Client: The target is deoxyuridine 5'-triphosphate nucleotidohydrolase from Araneus ventricosus: MSPAPLQVDYELTQPFAVAPTVFDGESPGIDFYYPKNGIGLVIEDGRQVTINTHVIVRLSKGMVGVLMDKSSVVTHKGLKVEAGLIDTGYRGEISVVLSNLSGAQKTIKPEEPIAQMFLHVAHHHTLRKVDKIAADTNRGTRGFGTEQSVNRNNANELKKCEIL

The starting nanobody, numbered sequentially like the target, is: QVQLVESGGGLVQAGGSLRLSCVVSGSTIGGYAMGWYRQAPGKQRELVAAIYADGDTYYVDSVKGRFTISKDNAKKTVYLQMNSLKPEDTADYFCNLNRVSRGYESVWGQGTQVTVSS

The predicted pose of the binder on its target:
């Protein structure tokens, strides 16, 4: 079942801001770009920058925005988008935080894509503390592809070694 | 201390040409993004052109095909060749360099005036 299209309103707060775009047809991401007010940034390895896009968005009720890597930015430049949740009611300018993890100096230029944003349903929830959560699912305590799980009900029992 | 000094501005007739120079002292230029901005009276400073460590360039639409940015790392100099000048190009032109290292490094020159008469 395909989700119905949602409208995202946007405002450019400065004439040098670059309009966000949606790639035709099949990508759910909204692309954000480096603005045209500066020559760009040269970022040394291991450094982090915050880029104000000068774009304000208005998300549909019940939705939040999640800023994420674009594969072209990560693959080509080795720049990592640090996670950013855009609340439904946020009316400030969208900023993107990028970390240079490439091992080399990298450059971001005007009008280059720097991140994408996906829309997500924002559910209300409450938290309840419990004493113990049973590991009675098919996944159990397995994470990150390992088979060396620990049975929470019998923490001293050693499992047979498996190649992971 | 890094300093930038622009030169080459002046008065020129529409359709004419000028070449701006920006000489950098106190640093090499190869590790920086460098560029030219301009500011007309009563207006915000705006980007004109940029040149990067890899030699790639960027131009705003209003100057594409007319302006050419270049650099000489050995002379620590960035150039802006301005051809087919228009009265709308009249402004103070500023050289800038930047990078993000231990902190944000951004240095500006004092500017050079370009006046294009109709």

Consultant: All the structures and binding outcomes we discuss are computed, and none is measured.

Client: What does Y52->P + Y58->N + V100->I do to the binder?

Consultant: It is predicted to impair binding severely. In CDR2, Y52 lies against target I39, T107 and K109, and Y58 against P110, each also making a hydrogen bond. V100 in CDR3 pairs its backbone with target V42 and E44. The mutant has no reliable placement, so no single mutation can be blamed.

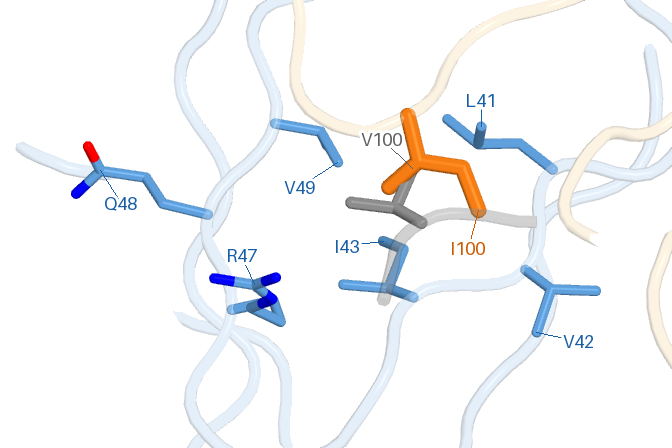
V100->I near target L41, I43, R47 and V49, with the old side chain gray, the new one orange and the target blue. The close-ups each come from a single predicted structure, whose polar contacts are dashed; a bond that most other predictions lack is treated as absent in the text.

Client: And Y52->L + Y58->N?

Consultant: Predicted affinity is far lower, again without a trustworthy pose. Losing both tyrosines is enough, perhaps because their rings provide broad contact while they hydrogen-bond to the target's I39 backbone and E111.

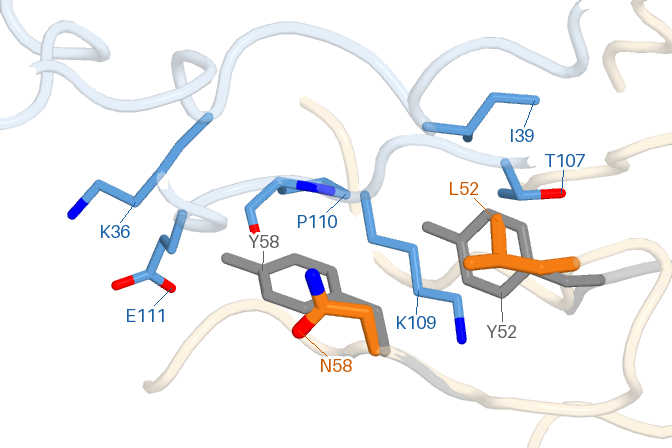
Y52->L + Y58->N laid onto the earlier pose, near target I39, K109, P110 and E111.

Client: What about A53->S + R102->G + E105->Y?

Consultant: This is expected to be a weaker binder. S53 gains a hydrogen bond to target Q105, but glycine gives up R102's contact with target R47. CDR3 also loses backbone hydrogen bonds to target E44 and R47, suggesting a looser loop.

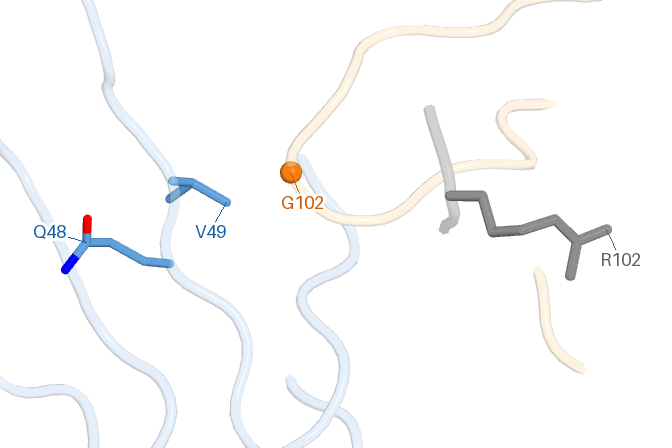
R102->G near target Q48 and V49, with the old binder laid onto the new pose.

Client: And E105->Y alone?

Consultant: It is predicted to be deleterious. Neither side chain keeps contact with the target, yet binder R99 loses its salt bridge to target E44, and V100 its backbone pairing. The glutamate may help shape CDR3.

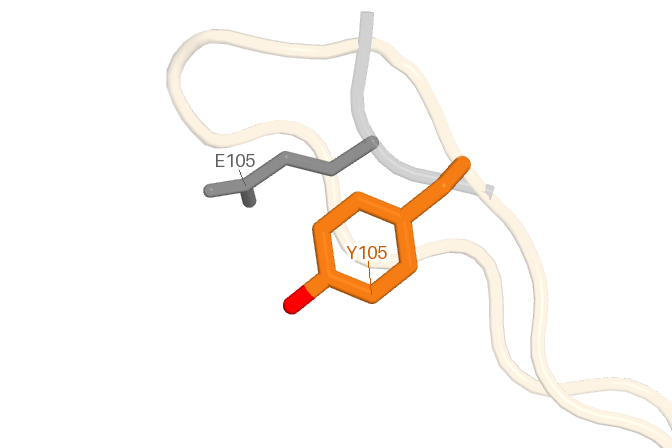
E105->Y, with no target residue close enough to draw.

Client: How does D56->P fare?

Consultant: Predicted affinity falls sharply, and the pose becomes uncertain. D56 forms a salt bridge with target K109. Proline removes that charge and could also distort CDR2.

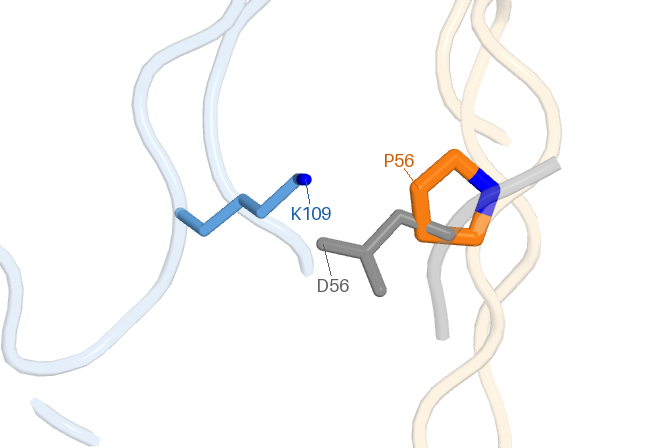
D56->P beside target K109.

Client: What about G31->I + Y58->D?

Consultant: The pair is predicted to be neutral. Position 31 in CDR1 still only grazes the target, while D58 lets go of target P110 and E111, and binder Y52 leaves target I39. New contacts, R99 with target Q105 and V100 with target L41, may compensate. The starting sequence remains the best design so far.

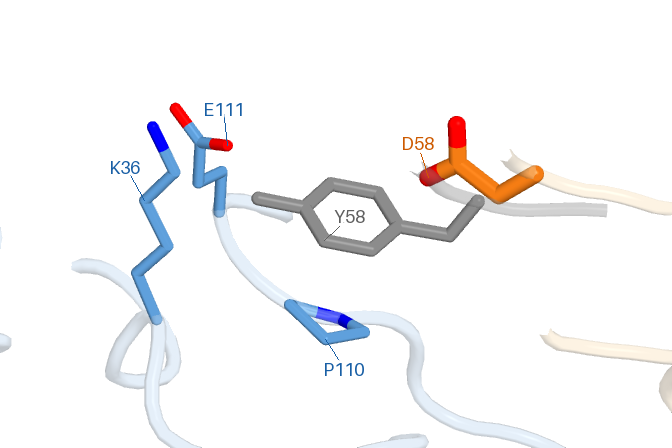
Y58->D near target K36, P110 and E111.

Client: And G31->N + Y32->W + A53->S?

Consultant: These are predicted to improve binding, giving the best design so far. All three touch the target only lightly, but the binder's G30 backbone now hydrogen-bonds to target Q105, and A33 and V100 reach target L41, although R99's salt bridge is lost. The loops may sit better; the credit cannot be divided.

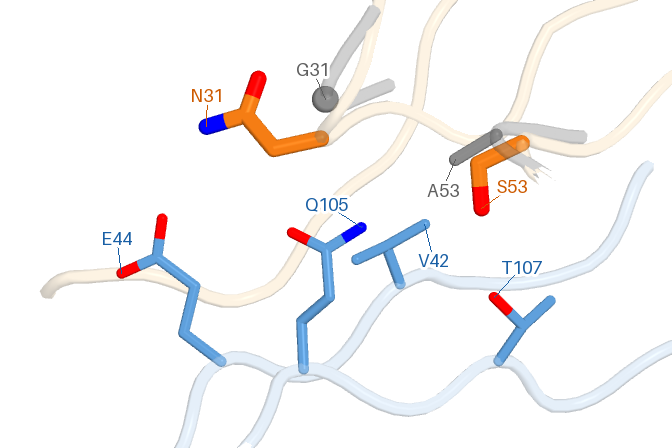
G31->N + A53->S near target V42, E44, Q105 and T107.

Client: On that background, what does N31->A + R102->K do?

Consultant: Predicted affinity is higher, so both mutations are kept. A31 skims target V42 and Q105, and K102 retains a positive charge and a faint contact with target R47. The contacts do not explain the gain.

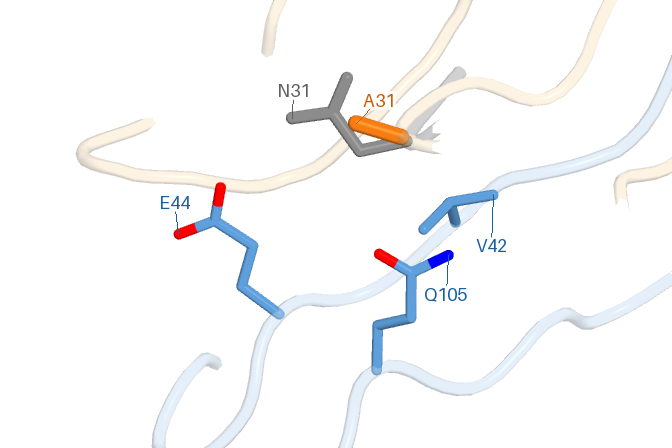
N31->A near target V42, E44 and Q105.

Client: And I29->L?

Consultant: This is expected to be a stronger binder and becomes the best design so far. Neither residue has a lasting target contact, so any effect is probably indirect, perhaps through CDR1's shape.

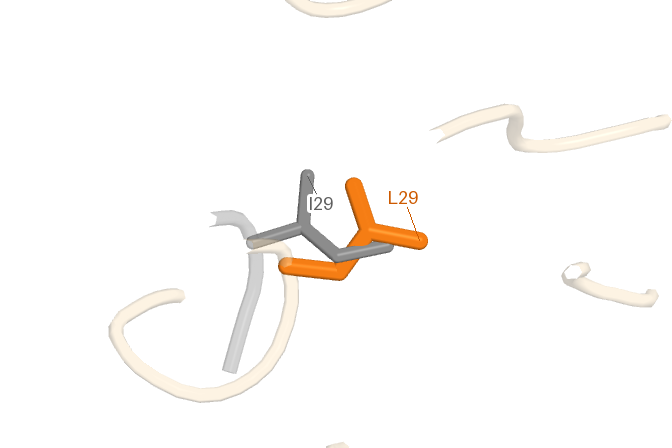
I29->L, with no target residue close enough to draw.

Client: What about A31->V + W32->F + Y58->I?

Consultant: The combination is predicted to impair binding. F32 settles against target V42 and Q105, but I58 loses the tyrosine's hold on target P110 and E111. Binder A33 also leaves target I39 and L41, and framework Y37 loses its hydrogen bond to I39. Those losses apparently outweigh the gain.

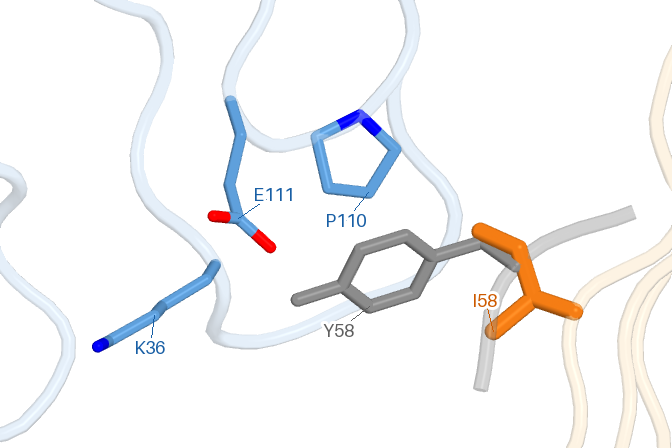
Y58->I near target K36, P110 and E111.

Client: How about V100->W?

Consultant: It is predicted to be strongly deleterious. Tryptophan keeps valine's backbone pairing and its contacts with target L41, I43, R47 and V49, while binder N98 loses L41. That small change hardly explains the drop, though the larger ring may crowd the site.

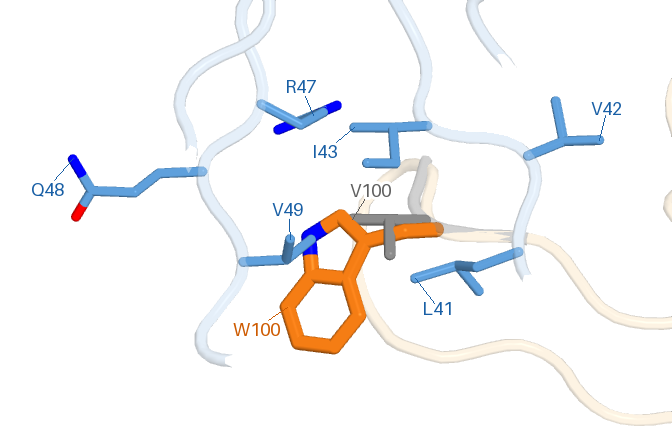
V100->W among target L41, I43, R47 and V49.

Client: And A33->P + S101->A?

Consultant: A much weaker binder is expected. P33 trades target L41 for V42, and A101 loses serine's contact with target E44 and its backbone hydrogen bond to R47. Binder G30, N96 and N98 lose contacts too, suggesting that both CDR1 and CDR3 shift.

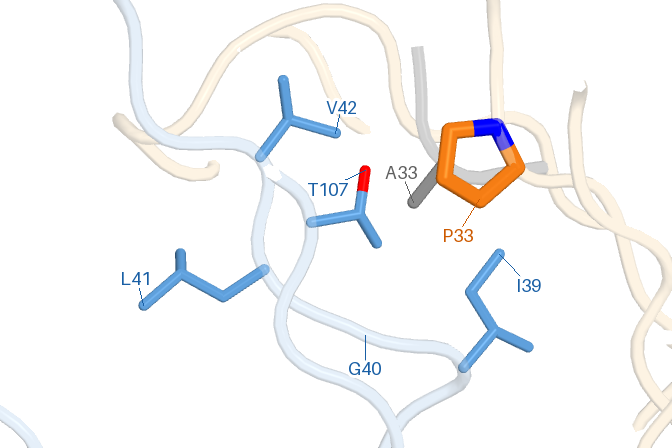
A33->P near target I39, L41 and V42.

Client: What does N96->W do?

Consultant: Predicted affinity is much lower. This CDR3 position still touches target I39, but framework Y37 loses its hydrogen bond there, and framework L47 leaves target G38. The bulky ring probably displaces the target loop.

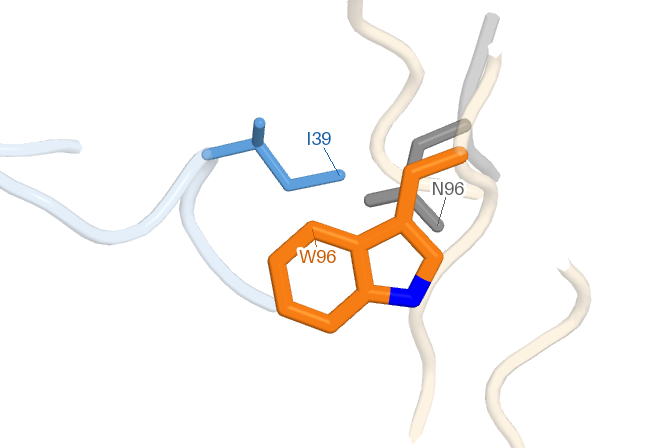
N96->W beside target I39.

Client: And Y58->W?

Consultant: That is predicted to impair binding. Tyrosine rests against target P110 and E111 and hydrogen-bonds to the latter, whereas tryptophan merely brushes E111. An aromatic ring alone seems insufficient.

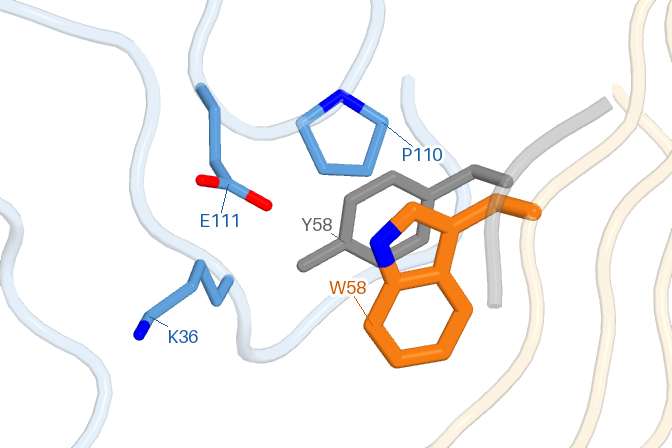
Y58->W near target K36, P110 and E111.

Client: What about G35->F + N98->I?

Consultant: The pair is predicted to be highly deleterious, leaving no dependable pose. G35 sits near target I39, where phenylalanine may not fit. N98 contacts target I39 and L41 and hydrogen-bonds to the G40 backbone, which isoleucine's side chain cannot do. Either could be responsible.

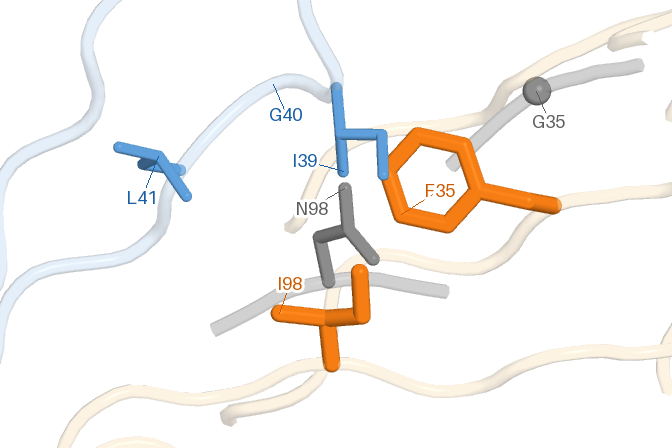
G35->F + N98->I near target I39, G40 and L41.

Client: And Y58->D by itself?

Consultant: Predicted affinity is lower. Aspartate loses target P110 and E111, and its charge may be unwelcome near that glutamate. The earlier neutral result came with G31->I on a different background, either of which may have masked the cost.

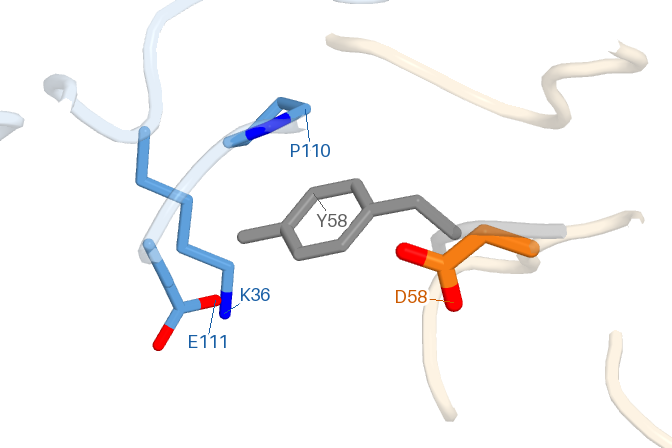
Y58->D near target K36, P110 and E111.

Client: How does N96->D fare?

Consultant: It is expected to be a weaker binder. Contact with target I39 persists, and binder A33 even gains target G40, so the contacts offer no explanation. Placing a charge beside hydrophobic I39 may be costly.

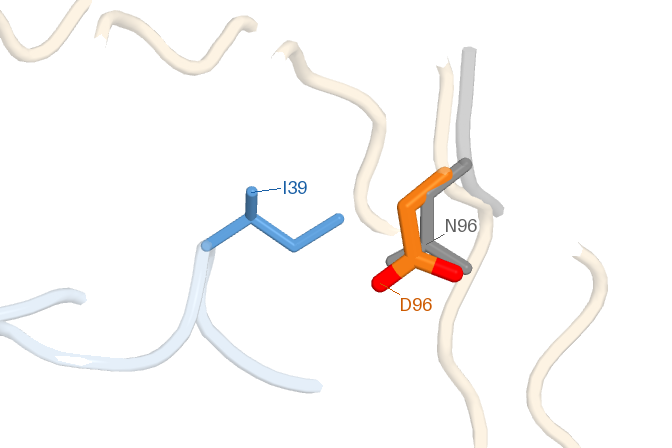
N96->D beside target I39.

Client: And Y58->L + S101->V?

Consultant: These are predicted to impair binding greatly. L58 keeps target P110 but loses E111, while V101 preserves serine's contacts with target E44 and R47. The lost hydrogen bond is the visible change, but valine may contribute too.

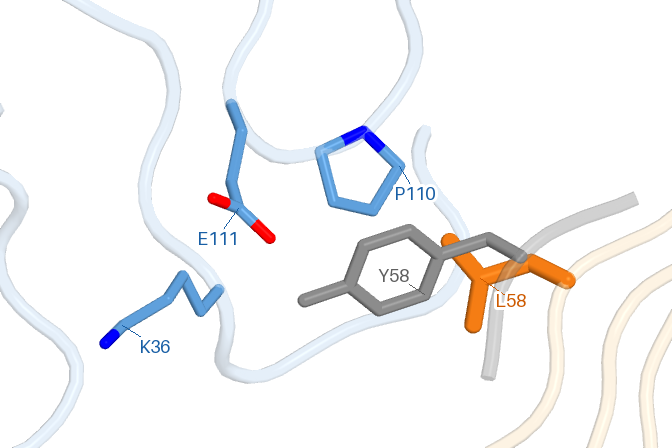
Y58->L near target K36, P110 and E111.

Client: Which design is best overall?

Consultant: The one carrying I29->L + G31->A + Y32->W + A53->S + R102->K. Its predicted affinity is far higher than at the start, and its modelled interface is confident, with R99's salt bridge present again: QVQLVESGGGLVQAGGSLRLSCVVSGSTLGAWAMGWYRQAPGKQRELVAAIYSDGDTYYVDSVKGRFTISKDNAKKTVYLQMNSLKPEDTADYFCNLNRVSKGYESVWGQGTQVTVSS

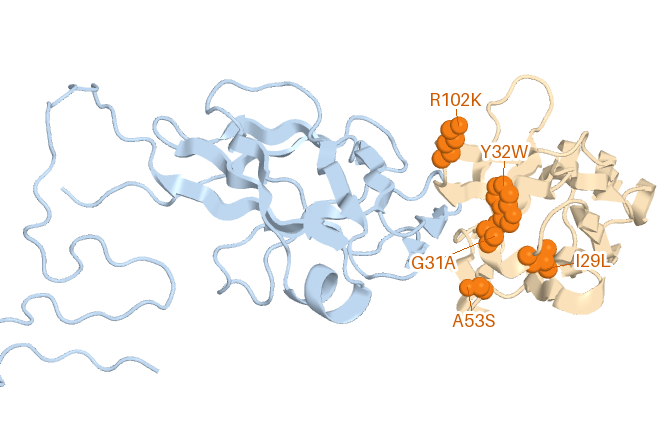
The final complex, with the target pale blue, the binder pale orange and side chains that differ from the start as orange spheres.

Client: What does this target want from a binder?

Consultant: The predictions favor enclosing target I39 with small A33 and A50, framework Y37 and L47, Y52, and uncharged N96 and N98. In CDR2, they favor acidic D54 and D56 facing target K109, and tyrosine at 58 for P110 and E111. In CDR3, they favor compact, hydrophobic V100 pairing with the target strand, flanked by basic R99 for target E44 and small S101, with E105 retained behind them.

The predicted gains come from mutations at or beyond the interface's edge. Avoid tryptophan at 96 or 100, negative charge at 96, proline at 56 and replacing Y58. Proline at 33 or 52 and bulk at 35 also look risky, though they appear only alongside other mutations.